# Design review: an antibody Fv against the fusarin C synthetase carrier domain

The target is the carrier domain of fusarin C synthetase from *Gibberella fujikuroi*.

Target sequence: KPLTETQERLKLGWLKALPFIDAAIGPDTDFFSAGGNSLRIVSLREYITREFGVTVSVFDLFQASTLGEMAAKIDGST

Starting Fv: VH: EVTLKESGPALVKPTQTLTLTCTFSGFSLATDEVSAGWIRQPPGKALEWLANIYYLDYKEYNPSLKNRLTISKDTSKNQVVLTMTNMDPVDTATYYCARLPKGAYDVWGQGTMVTVSS VL: DIQMTQSPSSLSASVGDRVTITCLASEDILIMLAWYQQKPGKAPKLLIYAIDNLQSGVPSRFSGSGSGTDYTLTISSLQPEDFATYYCQQSAPSPYTFGGGTKVEIK

Predicted structure:
């Protein structure tokens, strides 16, 4: 299933925050299963603020930790 | 029910390479989005993180063990394998494998005691 | 590397007592702080993940709290089966370090 526009833009942030560059990330991929940790999720939040102009907490990202869930959280904040 | 079991030698000599295998039952490393790691515990001492392998094959190693560690998956056997080179008596410990869904180890194997001695 | 300092290193308490164990991180670890219980001769068991989330099957007398560098595990009413050593672990940056452990003995 193709990624939504928000998911595509968010995936670029994931690739910057995570230490590998494999593009096997889909909507159901979990950030922490892909190698995320607290420091990397802070980096992702900084990207989200810059790219989407929204404020999400690290707690929000932990709770909504798949690409699809995070994208929905971002969409709900705008 | 998910279970993990460590296997490997109970005794190794200094300078030898240790190979430990963690066998998963109750889920599939090939299809399930789960990560795993290895943790050791010297007798009477605290836990020490060794390595993680993540679902998409990203790997992390404790830098204090430099290039001594290699972690890999054998999805055909539903196993995670840890190799540790140049063993020394200070590496004597119980070695655990554990499943790592969200940055915490939720299911652990029973552990395997490895003694490094001449 | 982030160092995790647990206190106390050991304690004795009676059944029914409220027990608190603290874990001090050398740097802010944000949200990824876990607590494990280990009984003699057994593997560790996850109690709490992400500061205050109770793992499935863990009794509600266990709770976690804290932020920044200061974290606490609380047992609201100590039971005989809670005799064990408790460890915290951070997953902020690698290496993912454990505390030194707190041994809880029942009087």

Every structure and every effect on binding described here is a computed prediction, not a measurement.

## CDR-H1, CDR-L1 and CDR-H3

Design 1 combines VH E33H and VL I29H (each chain is numbered sequentially). Relative to the starting Fv, the first incumbent, these swaps make a poorer predicted binder. VH H33 hydrogen-bonds to the backbone of target D28, where the glutamate reached that of target D30. VL H29 rests against target L39 but gives up a backbone bond to target S38, and neighboring VL L30 loses target S38 and V42. A disturbed CDR-L1 may be the cost, though neither swap is tested alone.

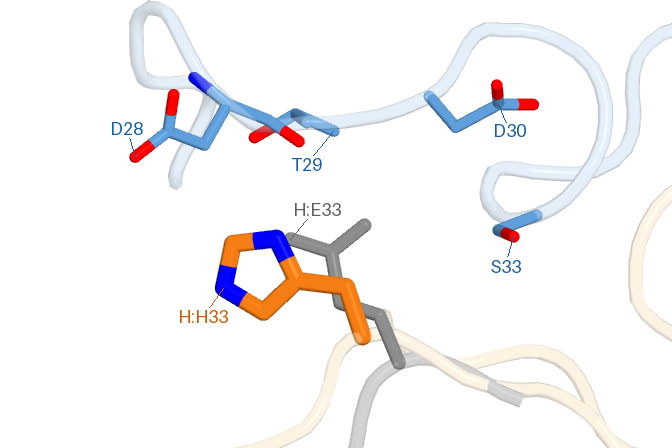
VH E33H, with the old side chain in gray, the new one in orange, and target D28, T29, D30 and S33 in blue. Dashes in these pictures mark polar contacts in a single prediction; a bond that most other predictions lack is treated as absent in the text.

Design 2 carries VH Y105F, which is expected to improve binding and becomes the incumbent. Neither ring at this CDR-H3 position makes steady contact with the target. Elsewhere, VH E33 gains a hydrogen bond to target S33, while VH S35 and Y55 lose theirs. Removing the hydroxyl may alter how the loops settle, but the contacts do not explain the gain.

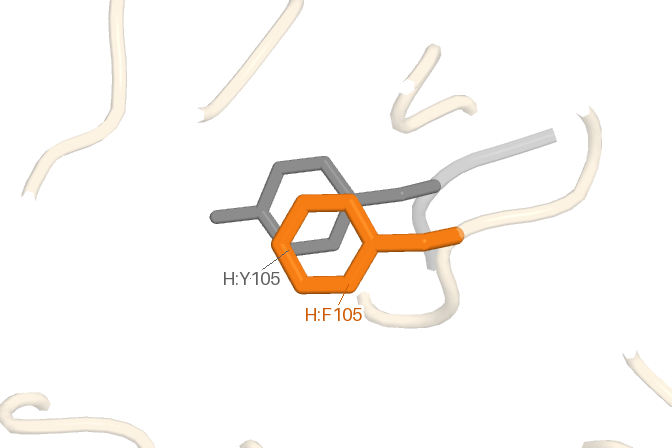
VH Y105F, with no target residue near enough to draw.

Design 3 pairs VH E33P with the reversion VH F105Y. My read of the prediction is that there is probably no real difference in affinity, so the incumbent stays. Proline loses the glutamate's hydrogen bonds and only grazes target S33, while VH Y55 recovers its backbone bond to that serine. Since the reversion undoes an earlier gain, the proline may be compensating.

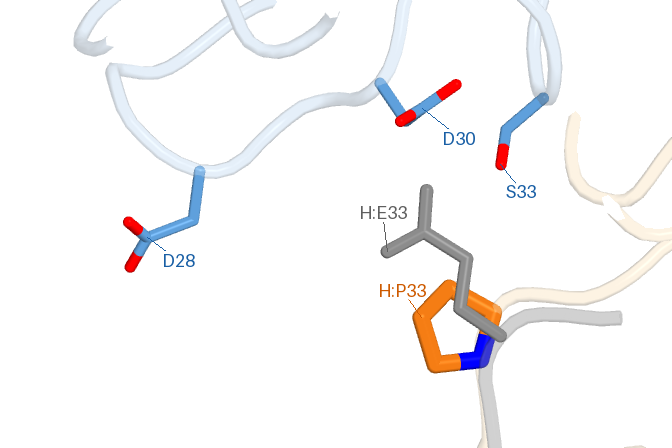
VH E33P beside target D28, D30 and S33.

## CDR-H2 and the CDR1 loops

Design 4 brings together VH Y54W, VH L56E and VL L30V. In models of the complex, this variant binds far less favorably than the incumbent. It has no reliable placement, so its contacts cannot be read. In the incumbent, VH Y54 lies against target G35, VH L56 against target S33 and A34, and VL L30 against target S38 and V42. Added bulk, a new charge or a shorter side chain could each upset that fit.

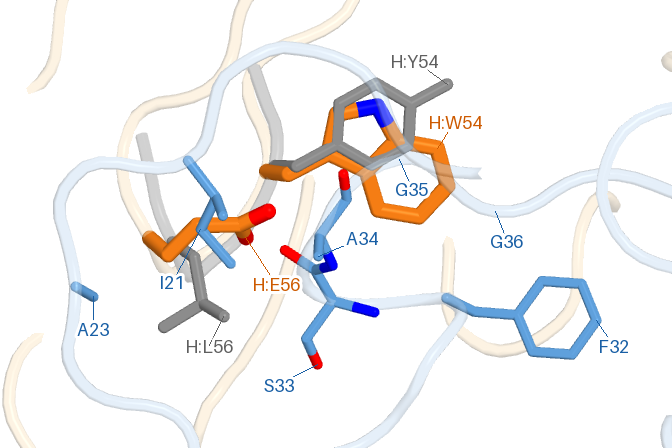
VH L56E and Y54W laid onto the incumbent's pose, near target I21, A23 and F32 through G36.

Design 5 changes VH L56N alone, and the predicted result is a setback. The leucine covers target S33 and A34 and shares a backbone hydrogen bond with the serine. Asparagine touches target A34 and bonds to its backbone, but lets go of target S33. A small polar group seems a poor exchange for that nonpolar coverage.

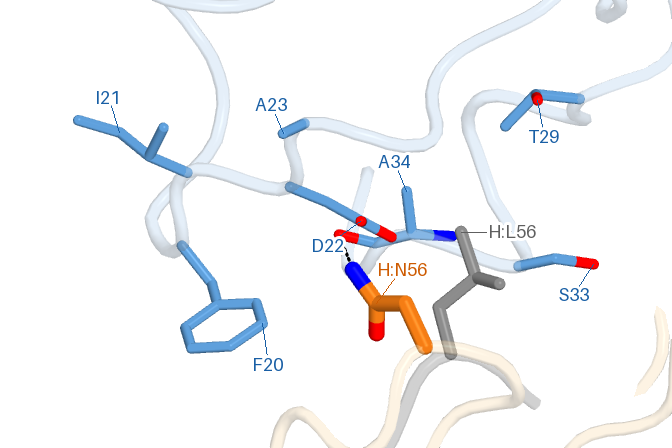
VH L56N among target F20 through A23, T29, S33 and A34.

Design 6 makes the swap VH E33N, which is computed to be neutral for affinity and is not kept. Asparagine still hydrogen-bonds to target S33 and reaches the backbone of target D28 instead of D30. It also removes a negative charge close to target D30. That this brings no net benefit suggests the repulsion is minor, or is balanced by the glutamate's contacts.

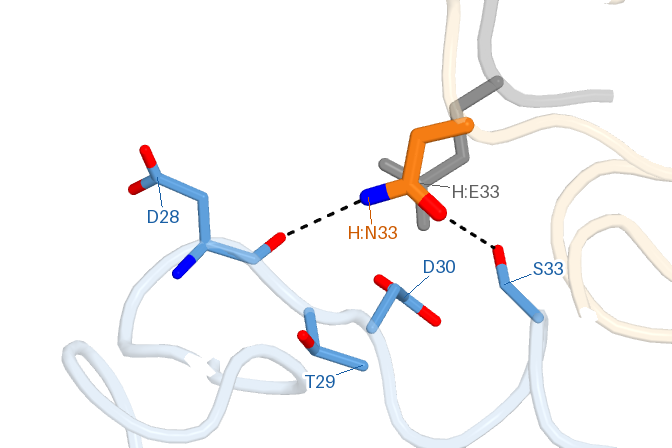
VH E33N beside target D28, T29, D30 and S33.

Design 7 tries VH L56I, which makes the Fv a poorer predicted binder than the incumbent. Isoleucine touches target F20 and A34 but loses both the packing and the backbone bond with target S33, although VH Y55 picks up such a bond. Hydrophobicity alone appears insufficient here, and branching next to the backbone may be the wrong shape for this site.

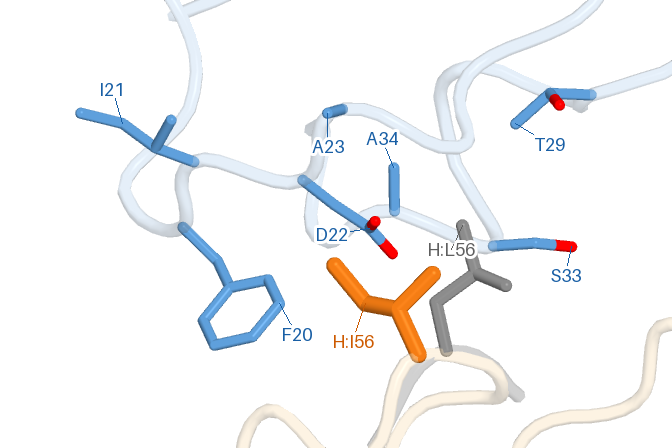
VH L56I among target F20 through A23, T29, S33 and A34.

Design 8 combines VH L56Y and VL L33I. The pair is expected to improve binding, and both swaps pass into the new incumbent. VH Y56 keeps the leucine's contacts and extends to target I21, A23 and T29. VH Y54 and Y55 also gain interactions with target S33, although the salt bridge from VH E60 to target R40 disappears. VL position 33 has no steady target contact before or after. The broad ring spanning a largely nonpolar patch is therefore the likelier cause, but an indirect contribution from VL I33 cannot be excluded.

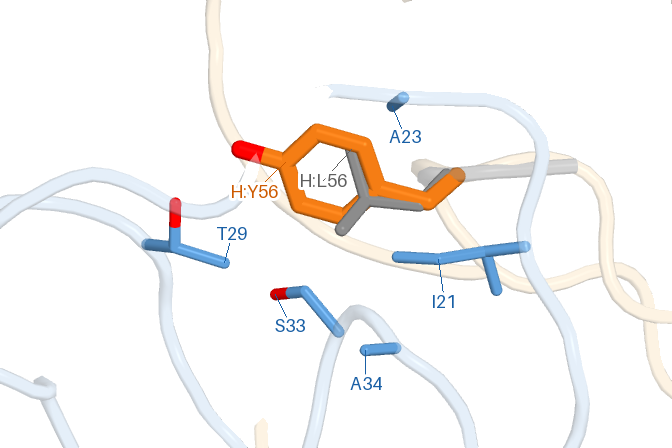
VH L56Y with target I21, A23, T29, S33 and A34.

## CDR-L1 with CDR-H1 and CDR-H3

Design 9 introduces VH S35N, VH P101K and VL L30I. I read the prediction as a probable gain in affinity, and all three are carried forward. VH position 35 only brushes target F32 and S33 with either side chain, and VH K101 loses the proline's faint contact with target F32. VL I30 stays against target S38 and V42, leaves target L39, and adds a hydrogen bond from its backbone to target S38.

Nearby, VL M32 gains target F32 and N37, and VH K102 bonds to the backbone of target Q63, while VL Y49 slips off target F62. The benefit may come from this resettling and cannot be assigned to one swap.

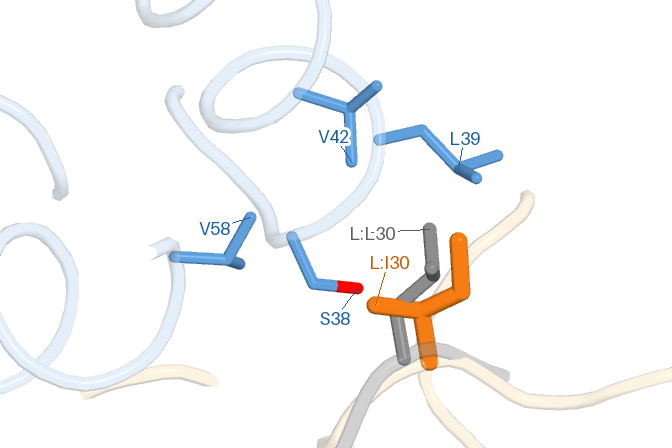
VL L30I with target S38, L39, V42 and V58.

## The CDR-H2 tyrosines and the VL face

Design 10 makes the swaps VH Y54R, Y56I and Y58V. In the modelled complex, it binds far less favorably than the incumbent. VH R54 keeps the tyrosine's contacts and adds bonds to the backbone of target F32 and G36. However, VH I56 loses target T29 and the backbone bond to target S33, and VH V58 only skims target P19 and G35, where the ring sat firmly. The new hydrogen bonds apparently cannot replace so much aromatic surface.

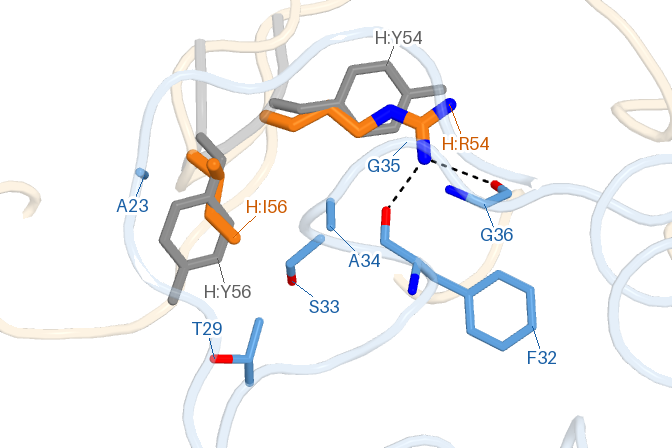
VH Y56I and Y54R near target A23, T29 and F32 through G36.

Design 11 is the single swap VH Y56K, in sum a predicted setback. Lysine preserves the contacts with target S33 and A34 and adds a bond to the backbone of target A24, but it no longer covers target I21, A23 or T29. Because the backbone bond to target S33 survives, the result suggests that the tyrosine's wider coverage matters in its own right.

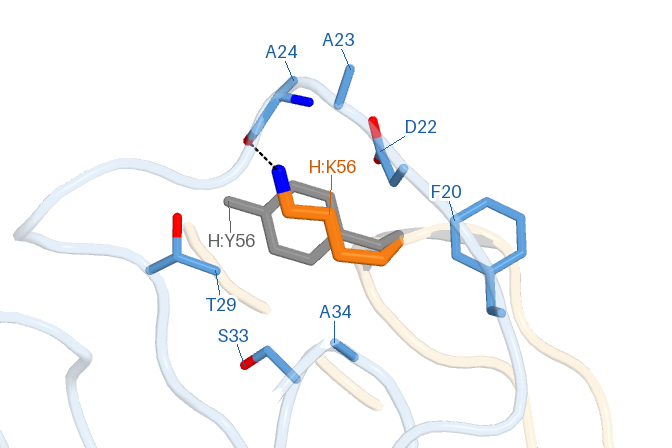
VH Y56K among target F20, D22, A23, A24, T29, S33 and A34.

Design 12 pairs VH Y56Q with VL M32K, and these substitutions sharply reduce computed affinity. The variant cannot be placed on the target with confidence. The incumbent's VL M32 nestles among target F32, N37, S38 and F62, so lysine would plausibly put a charge between the aromatic rings. The VH tyrosine is also gone, which leaves the share of each swap unknown.

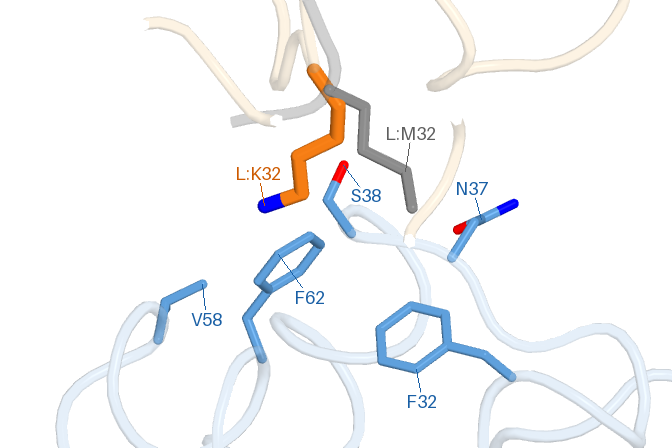
VL M32K laid onto the incumbent's pose, near target F32, N37, S38, V58 and F62.

Design 13 combines VH Y56N, VH Y58R and VL M32D. Relative to the incumbent, it is a far poorer predicted binder. VH N56 retains only a glancing contact with target A34. VH R58 loses target P19 and brings its positive charge close to target R40. VL D32 hydrogen-bonds to target S38 but abandons target F32 and F62. Lost nonpolar contact and charge repulsion may both contribute.

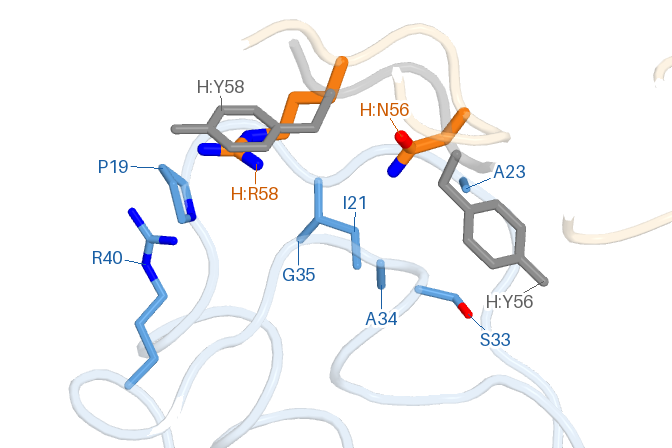
VH Y56N and Y58R near target P19, I21, A23, S33 through G35 and R40.

Design 14 carries VH Y54F, VH Y56K and VL S91G, which together are expected to weaken binding greatly. VH F54 keeps target G35 but loses target S33, VH K56 now lies only against target F20, and VL G91 drops a marginal contact with target N37. The loss exceeds that of VH Y56K alone, so one or both companion swaps probably add to it.

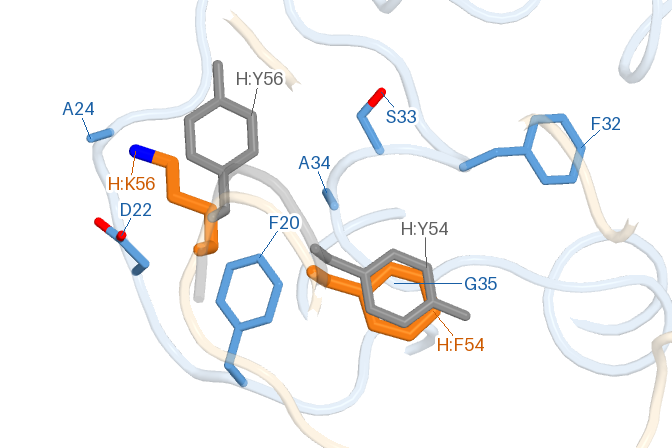
VH Y56K and Y54F near target F20, D22, A24 and F32 through G35.

Design 15 makes the swaps VH Y55W and Y56F. My read of the prediction is a probable loss in affinity, and the incumbent stands. VH W55 reaches target I21 and A23, while VH F56 keeps only target I21 and A34 and loses its backbone bond to target S33. VH E33 also loses its hydrogen bonds to the target. Either the missing hydroxyl or competition from the bulky tryptophan could be responsible.

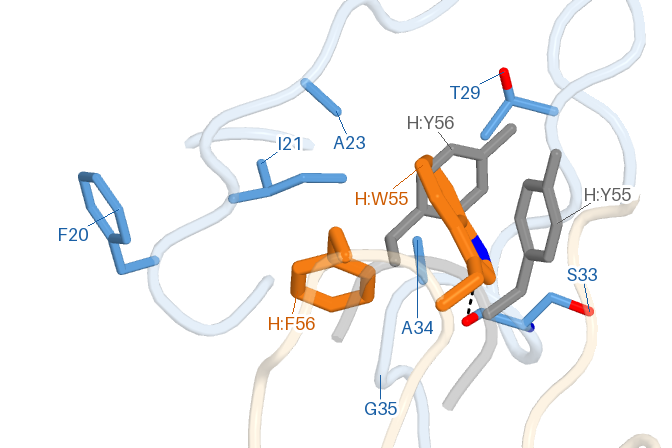
VH Y56F and Y55W near target F20, I21, A23, T29 and S33 through G35.

## The whole interface

Design 9 is the best overall, with a confidently modelled interface and far better predicted binding than the starting Fv. It carries VH S35N, L56Y, P101K and Y105F, plus VL L30I and L33I.

Final Fv: VH: EVTLKESGPALVKPTQTLTLTCTFSGFSLATDEVNAGWIRQPPGKALEWLANIYYYDYKEYNPSLKNRLTISKDTSKNQVVLTMTNMDPVDTATYYCARLKKGAFDVWGQGTMVTVSS VL: DIQMTQSPSSLSASVGDRVTITCLASEDIIIMIAWYQQKPGKAPKLLIYAIDNLQSGVPSRFSGSGSGTDYTLTISSLQPEDFATYYCQQSAPSPYTFGGGTKVEIK

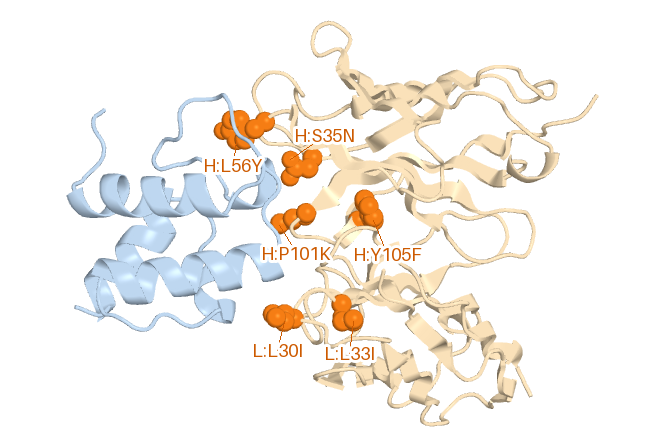
The final complex, with the target in pale blue, the Fv in pale orange, and side chains that differ from the start as orange spheres.

The predictions favor a tyrosine-rich CDR-H2. The best-supported choice is VH Y56, which spans target I21, A23, T29, S33 and A34. It is flanked by VH Y54 and Y58 around target G35, and by the backbone bond from VH Y55 to target S33.

On VL, the favored design presents nonpolar side chains: I30 against target S38 and V42, I31 against target V58, F59 and F62, M32 against target F32 and F62, and A92 and P93 against target L39. VH K102 lies along target F32 and F62 and hydrogen-bonds to target F62, Q63 and S65, although no swap tests it. Away from direct contact, phenylalanine is preferred to tyrosine at VH 105, while VH 33 accepts asparagine as readily as glutamate.

The predictions argue against trading the ring at VH 56 for a small, branched or charged side chain, even one that adds a hydrogen bond. With less certainty, since those swaps come in combinations, they also disfavor a charge at VL 32, a positive residue near target R40, and removal of the flanking CDR-H2 tyrosines.